Researcher: The target is a phosphohistidine phosphatase from Flavobacteriales, possibly one domain of it. Our 94-residue minibinder addresses a site made mostly of loops.

Target sequence: MKRLVIIRHAKSSWEDNIDDLKRPISNQGYTDSQIMSGIFNNLDIKINAIFSSHSKRTLQTAEIFHNNLSYSSNINIVKSFDLYDFSGNIVDEFVKNINNKLDNVMIFTHNNSCNKLALGYGGISNLHVPTSGILIFEFDVSLWSDIIKGKCNYYFPKIFK

Starting binder: SYEDHVDATADFLIAVAREEIREAGGDREKRRRLRQVIANARKIKREVRRYRRGRITFLEMKRRALRYLGQIERAAQAVGSEALLAWAKDFFDP

Here is the predicted structure of the unmutated complex.
């Protein structure tokens, strides 16, 4: 069993002419991510590894989820430029090359990648994954390279507000 | 890149609008408004191409895309499409 947790970064501040990489999360984004990290913890899934896009907003979101794990000292957030991907194709390649010793992996990434993976991995057409949205895929495989389609559950902030 | 996100989101708007046209049956007004979504999303893609070719600035491409997105949002509201509204409202937070 391989389990993939995909999280779209929290709602971010809109400022004219700011570099996209440097956009921080907003106060609402912080609040939403605190709520959603609590919801995730109630699912009782023990994460083996955390990967994040190198953008400020994904790292800030990842830190909120990481800080709320009871075992946070055993896991570091690993940055990857490949996760700064709006197409889903590079994220898909990243996932398929994950170390096979890691069974439960959490990844923080961006819009369009999340929506495309919901279709590609979960068979869910035209799903709009909101900021701080959580996708959980379960694959009945032994190797990340063998994933095709799996069961997908999703949790979005509007349900819990 | 940011322009690649804009281009990809326009494609999703087109795909969602096409599916909703197939579901609209004989409702001519709904189909007309959904075709307006497609037309405006295609205009967004044209502005991205103009920017990539060096014909307009990044700021001008963004400004023009926002105007077309406004028209998409109005059409989505008129047909009551929660899916199109979610895509339109979240367009600039990739």
């Amino acid at each position: 069993m391989k389990r993939l947790v995909i999280i779209r970064h929290a709602k971010s501040s809109w400022e004219d002419n700011i570099d996209d990489l440097k956009r921080p999360i907003s106060n609402q984004g912080y609040t939403d991510s605190q709520i959603m990290s609590g919801i995730f913890n109630n699912l009782d899934i023990k994460i083996n590894a955390i990967f994040s896009s190198h953008s400020k907003r994904t790292l800030q979101t990842a830190e909120i989820f990481h800080n709320n794990l009871s075992y946070s000292s055993n896991i570091n957030i690993v940055k990857s430029f490949d996760l700064y991907d709006f197409s889903g194709n590079i994220v898909d390649e990243f996932v398929k090359n994950i170390n096979n010793k890691l069974d439960n992996v959490m990844i923080f990434t961006h819009n369009n990648s999340c929506n495309k993976l919901a279709l590609g991995y979960g068979g869910i057409s035209n799903l709009h994954v909101p900021t701080s949205g959580i996708l959980i895929f379960e694959f009945d495989v032994s190797l990340w390279s063998d994933i095709i389609k799996g069961k997908c559950n999703y949790y979005f902030p509007k349900i819990f507000k | 890149s940011y322009e690649d996100h804009v281009d990809a989101t326009a494609d999703f708007l087109i795909a969602v609008a096409r599916e909703e046209i197939r579901e609209a049956g004989g409702d001519r007004e709904k189909r007309r408004r959904l075709r307006q979504v497609i037309a405006n999303a295609r205009k967004i893609k044209r502005e991205v191409r103009r920017y990539r070719r060096g014909r307009i600035t990044f700021l001008e491409m963004k400004r023009r895309a926002l105007r077309y997105l406004g028209q998409i949002e109005r059409a989505a509201q008129a047909v009551g499409s929660e899916a199109l509204l979610a895509w339109a409202k979240d367009f600039f937070d990739p």

Modeller: All structures and binding effects here are computed rather than measured, and may be mistaken.

Researcher: Take p.Trp87Lys/p.Phe92Glu. In the binder's fourth helix, Trp87 rests against target Asn115 and His128, while Phe92, in the tail loop, lies on target Trp14. What happens?

Modeller: The pair is expected to enhance affinity and becomes the current lead. Lys87 hydrogen-bonds to target Asn111 and Asn112, and Glu92's backbone to target Trp14. Lysine may suit these polar amides, though neither mutation is isolated here.

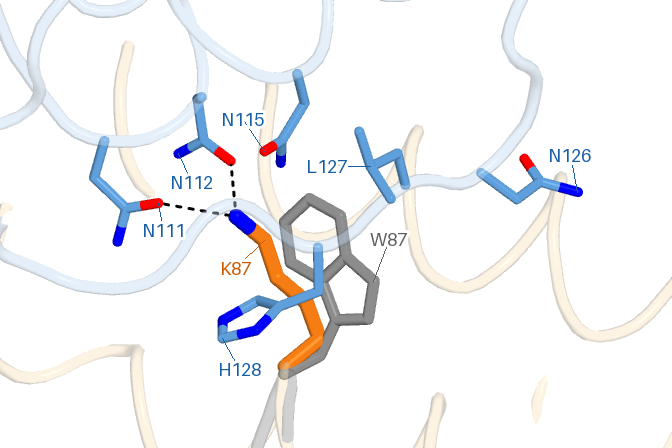
Binder p.Trp87Lys near target Asn111, Asn112 and His128, with the old side chain gray, the new orange and target residues blue. Each close-up shows one of several predicted models, with close polar atoms joined by dashes; the text counts only contacts that most of the models share.

Researcher: And p.Ala8Leu/p.Lys87Leu/p.Pro94Tyr? Binder Ala8, in the first helix, touches target Asn112, and Lys87 bonds to those asparagines. Terminal Pro94 meets target Phe86, its backbone bonding to His9, Arg57 and His110.

Modeller: Expected affinity falls sharply, and no reliable pose emerges. Leucine cannot make lysine's hydrogen bonds, and the other substitutions may crowd the site.

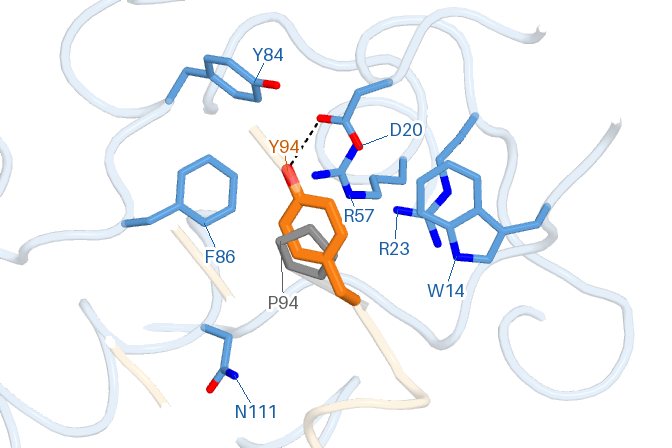
Binder p.Pro94Tyr near target Trp14, Arg57 and Phe86.

Researcher: What about p.Val16Leu/p.Lys87His/p.Asp93Tyr? Besides Lys87, this changes first-helix Val16, against target Asn126, and the tail's Asp93, which hydrogen-bonds to target Arg8 and Ser12 and salt-bridges Arg23.

Modeller: This is expected to reduce affinity greatly, with the binder's placement uncertain. Removing a negative charge beside arginines is one plausible cause.

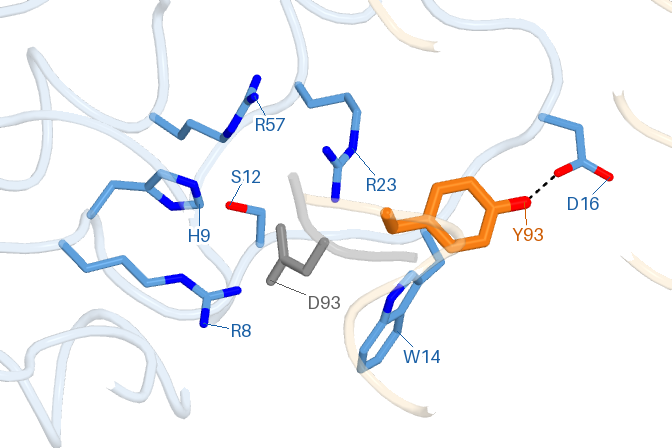
Binder p.Asp93Tyr near target Arg8, Ser12 and Arg23.

Researcher: Consider p.Ala15Ser/p.Val16His/p.Asp93Glu. Binder Ala15 grazes target Asn126 beside Val16, and Asp93 pairs with target Arg23.

Modeller: Together they are expected to reduce affinity. Ser15 and His16 stay by target Asn126. Glu93 reaches target Asn111 and Thr131 but loses the Arg23 bridge, and binder Pro94 loses its bond to target His110. The longer acid may fit less well.

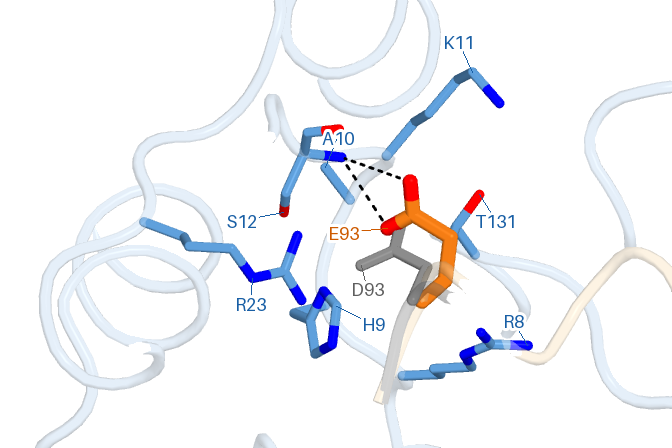
Binder p.Asp93Glu near target Arg8, Arg23 and Thr131.

Researcher: How does p.Glu92Gln fare, where the binder's backbone bonds to target Trp14?

Modeller: Predicted affinity is essentially unchanged, so Glu92 stays. Glutamine rests against that tryptophan instead, suggesting the charge is dispensable.

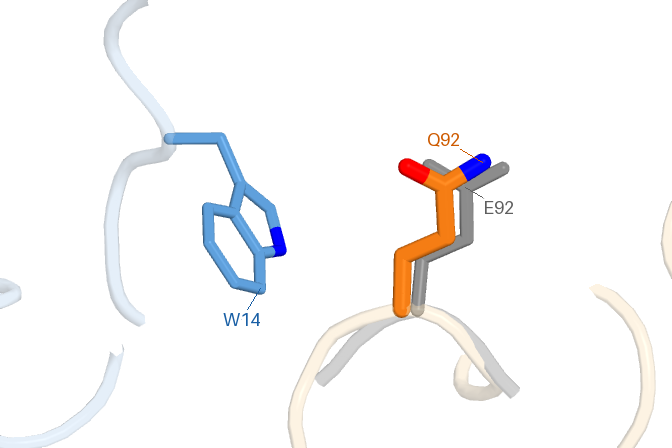
Binder p.Glu92Gln beside target Trp14.

Researcher: Binder Ala83, in the fourth helix, has no lasting target contact. What does p.Ala83Val do?

Modeller: It is expected to enhance affinity and joins the current lead. Valine brushes target Asn126 and His128, perhaps filling a little space at the interface edge.

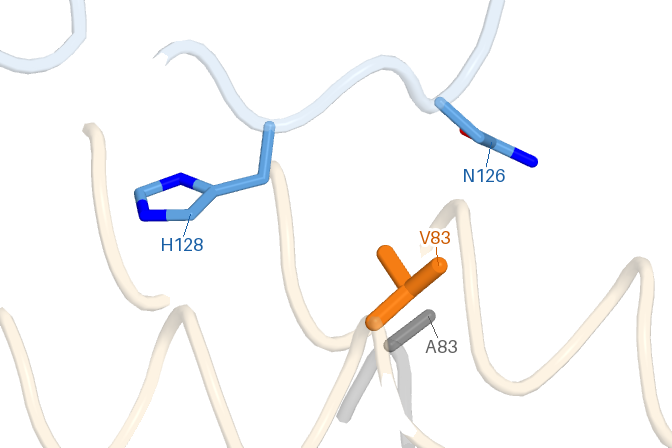
Binder p.Ala83Val near target Asn126 and His128.

Researcher: And p.Glu92Phe, restoring the original residue where the backbone bonds to target Trp14?

Modeller: Predicted affinity drops. That bond persists, but the binder's tail trades bonds to target Ser12 and Arg57 for bonds to Asn111. A polar residue here may position the tail better.

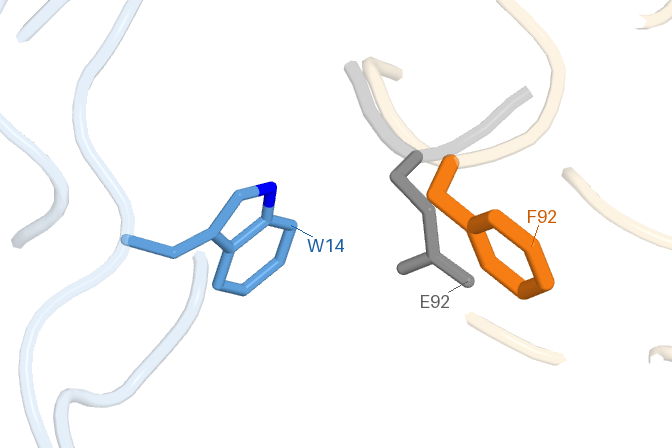
Binder p.Glu92Phe beside target Trp14.

Researcher: In the binder's first helix, His5 lies against target Phe86 and Asn111 and hydrogen-bonds to Asn112. What of p.His5Asn?

Modeller: Alone, it is expected to reduce affinity substantially. Asn5 keeps target Phe86 and Asn112 but leaves Asn111, and binder Asp93 loses a bond to target Ser12. The ring's packing may matter in this background.

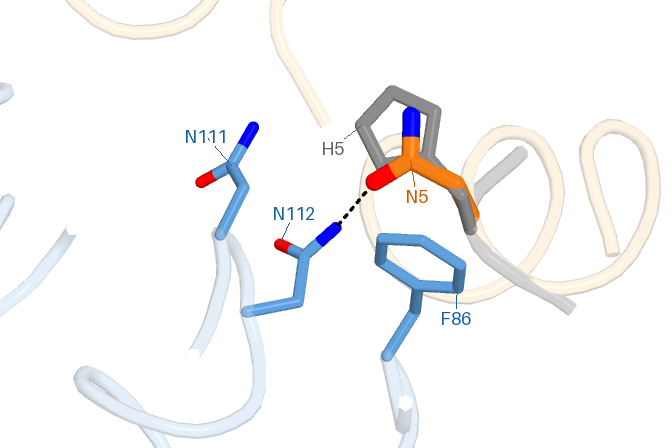
Binder p.His5Asn near target Phe86, Asn111 and Asn112.

Researcher: What about p.Leu59Arg, at a third-helix position without steady target contact?

Modeller: Affinity is expected to stay about level, and the mutation is not kept. Arginine also finds no steady partner, which probably explains it.

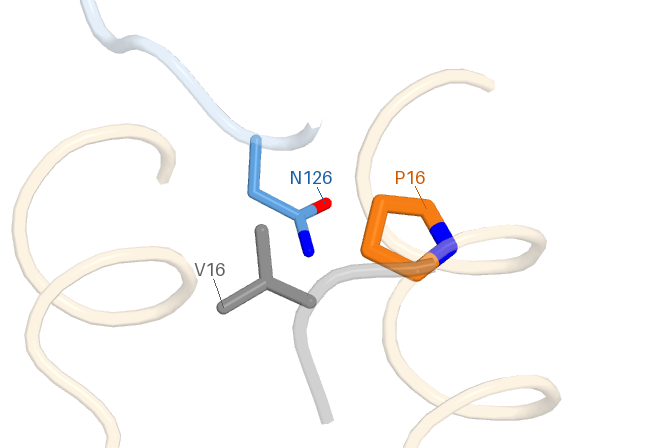
Binder p.Val16Pro beside target Asn126.

Correction of order: the trial on that mutation follows.

Researcher: Just before that trial comes p.Val16Pro, where binder Val16 leans on target Asn126. How does it fare?

Modeller: A large loss of affinity is predicted, with no dependable pose. Proline lacks a backbone hydrogen-bond donor and probably disrupts the first helix.

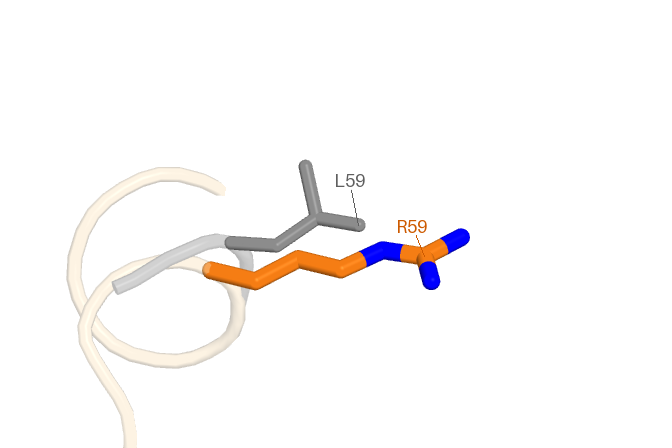
Binder p.Leu59Arg, with no target residue close enough to draw.

Researcher: What does p.His5Asn/p.Ala15Asp give? Binder His5 touches target Phe86, Asn111 and Asn112, and Ala15 skims target Asn126.

Modeller: Affinity is expected to fall below the current lead's. Asp15 still only skims its neighbour, while Asn5 again lacks the packing on target Asn111, a possible cost.

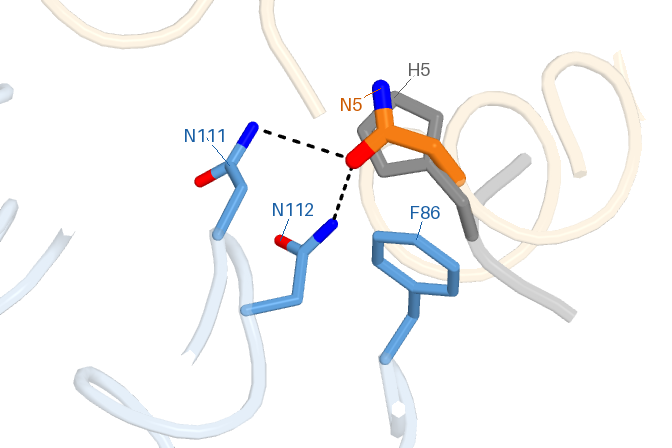
Binder p.His5Asn beside target Phe86, Asn111 and Asn112.

Researcher: And p.His5Asn/p.Arg55Glu/p.Gln71Glu? Alongside that histidine, it changes binder loop and third-helix residues lacking steady target contacts.

Modeller: This trial is expected to reduce affinity. Neither glutamate engages, and Asn5 behaves as before. Binder Phe12 leaves target His128, and Asp93 loses a bond to target Ser12, which may contribute.

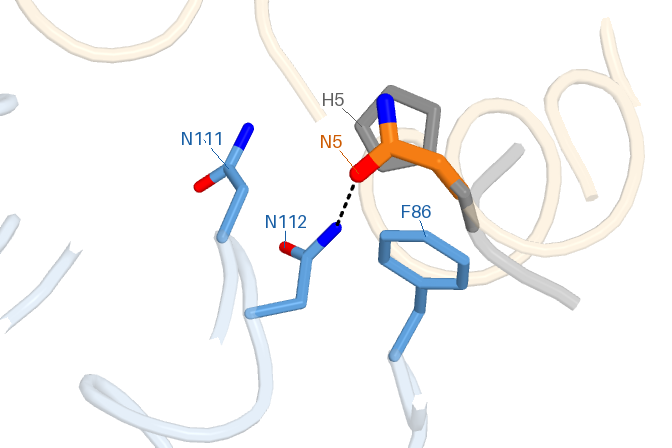
Binder p.His5Asn with target Phe86, Asn111 and Asn112.

Researcher: How about p.His5Asn/p.Val6Ile/p.Thr9Ser? In the same helix as binder His5, Val6 has no regular target partner and Thr9 hydrogen-bonds to target Asn112.

Modeller: The combination is expected to enhance affinity and becomes the current lead. Asn5 and Ser9 bond to target Asn112, while Ile6 stays unengaged. Binder Asp93 gains a salt bridge to target Arg8 and a backbone bond to Asn111, although some contacts with target Ser12, Trp14 and Asn126 go. The neighbouring mutations may let the helix settle differently, but the contacts don't clearly explain the reversal.

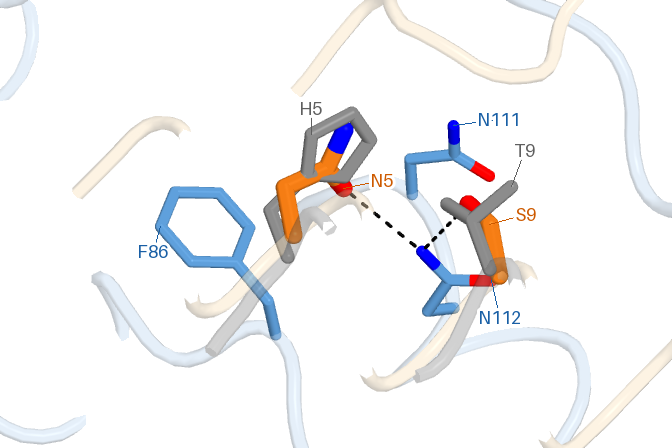
Binder p.His5Asn/p.Thr9Ser near target Phe86, Asn111 and Asn112.

Researcher: At the binder's N-terminus, Ser1 lightly touches target Phe86. What does p.Ser1Lys change?

Modeller: Expected affinity hardly moves, so serine stays. Lysine grazes target Tyr84 and Phe86, probably too lightly to matter.

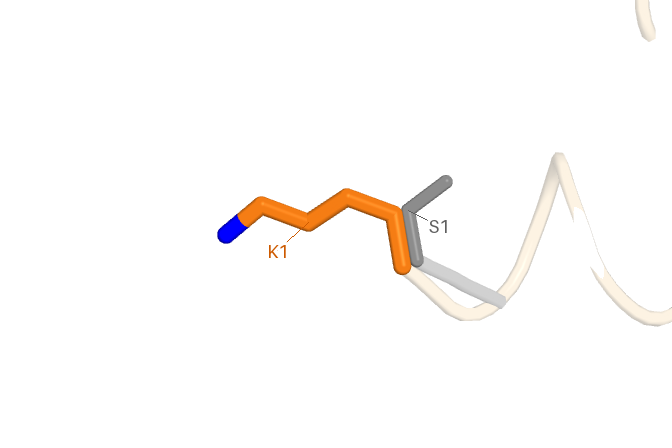
Binder p.Ser1Lys, with no target residue near enough to draw.

Researcher: Consider p.Ser9Tyr/p.Phe12Gln/p.Ala86Ser. Binder Ser9 bonds to target Asn112, Phe12 nestles against target Asn115, Leu127 and His128, and fourth-helix Ala86 brushes that histidine.

Modeller: These are expected to reduce affinity severely, leaving no trustworthy pose. Crowding at position 9 or lost aromatic packing at 12 could be responsible.

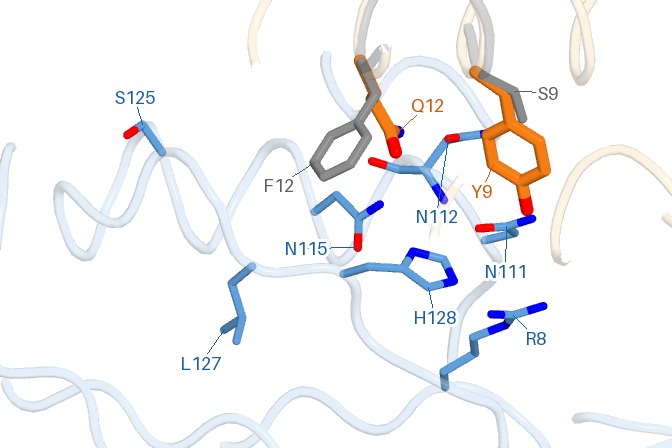
Binder p.Ser9Tyr/p.Phe12Gln, laid onto the earlier design's pose, near target Asn112, Leu127 and His128.

Researcher: And p.Asn5Trp/p.Asp90Gly? Binder Asn5 contacts target Phe86 and Asn112. Fourth-helix Asp90 salt-bridges target Arg8 and bonds to Asn111 and His128.

Modeller: Predicted affinity plunges, and the pose is unresolved. Glycine removes a well-connected acid and may loosen the helix, while tryptophan may be too large.

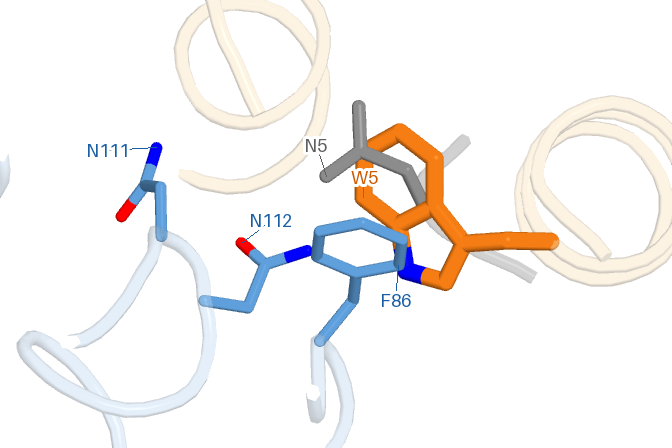
Binder p.Asn5Trp near target Phe86, Asn111 and Asn112.

Researcher: What of p.Ala8Leu/p.Val16Leu/p.Val83Gln? Binder Ala8 sits against target Asn112, Val16 grazes target Ser125 and Asn126, and Val83 grazes target Asn126 and His128.

Modeller: A large reduction in affinity is expected. Leu8 meets target Ser87 instead, Leu16 loses steady contact, and Gln83 only brushes target His128. The larger side chains may displace the first helix.

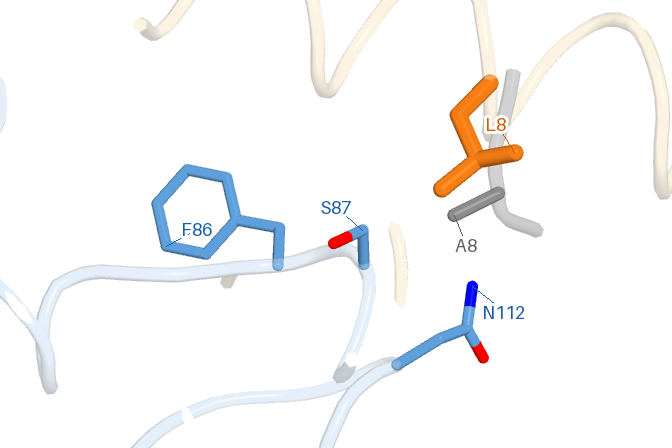
Binder p.Ala8Leu near target Phe86, Ser87 and Asn112.

Researcher: Which design comes out best?

Modeller: The one carrying p.His5Asn/p.Val6Ile/p.Thr9Ser/p.Ala83Val/p.Trp87Lys/p.Phe92Glu. Its interface is confidently modelled, and it is expected to bind far better than the start.

Final sequence: SYEDNIDASADFLIAVAREEIREAGGDREKRRRLRQVIANARKIKREVRRYRRGRITFLEMKRRALRYLGQIERAAQAVGSEVLLAKAKDFEDP

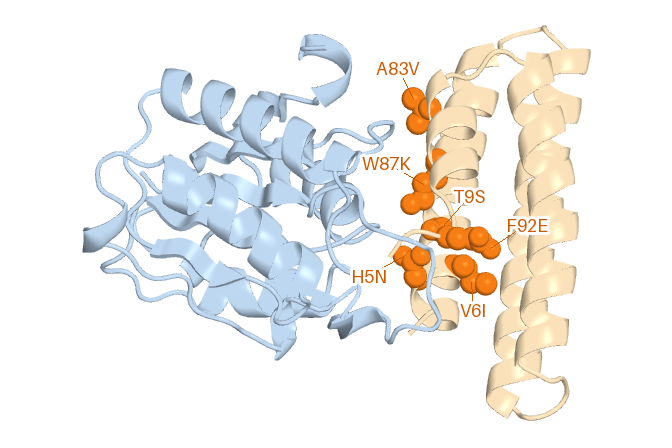
The final complex, with the target pale blue, the binder pale orange and side chains differing from the start as orange spheres.

Researcher: What does this target want from a binder?

Modeller: The predictions favor a first helix with compact Asn5, Ala8 and Ser9 around target Asn112, and aromatic Phe12 against target Asn115, Leu127 and His128. Binder Asn5 is favored only alongside Ile6 and Ser9. Further along, they favor Val83 at the edge, Lys87 donating hydrogen bonds to the target's asparagines, and Asp90 and Asp93 facing its arginines. The tail does best with a polar residue at 92 and Pro94 against target Trp14 and Phe86.

They disfavor proline within the first helix, extra bulk at binder positions 5, 8, 9 and 16, and replacing either aspartate, although the warnings about bulk and aspartates rest on combined mutations.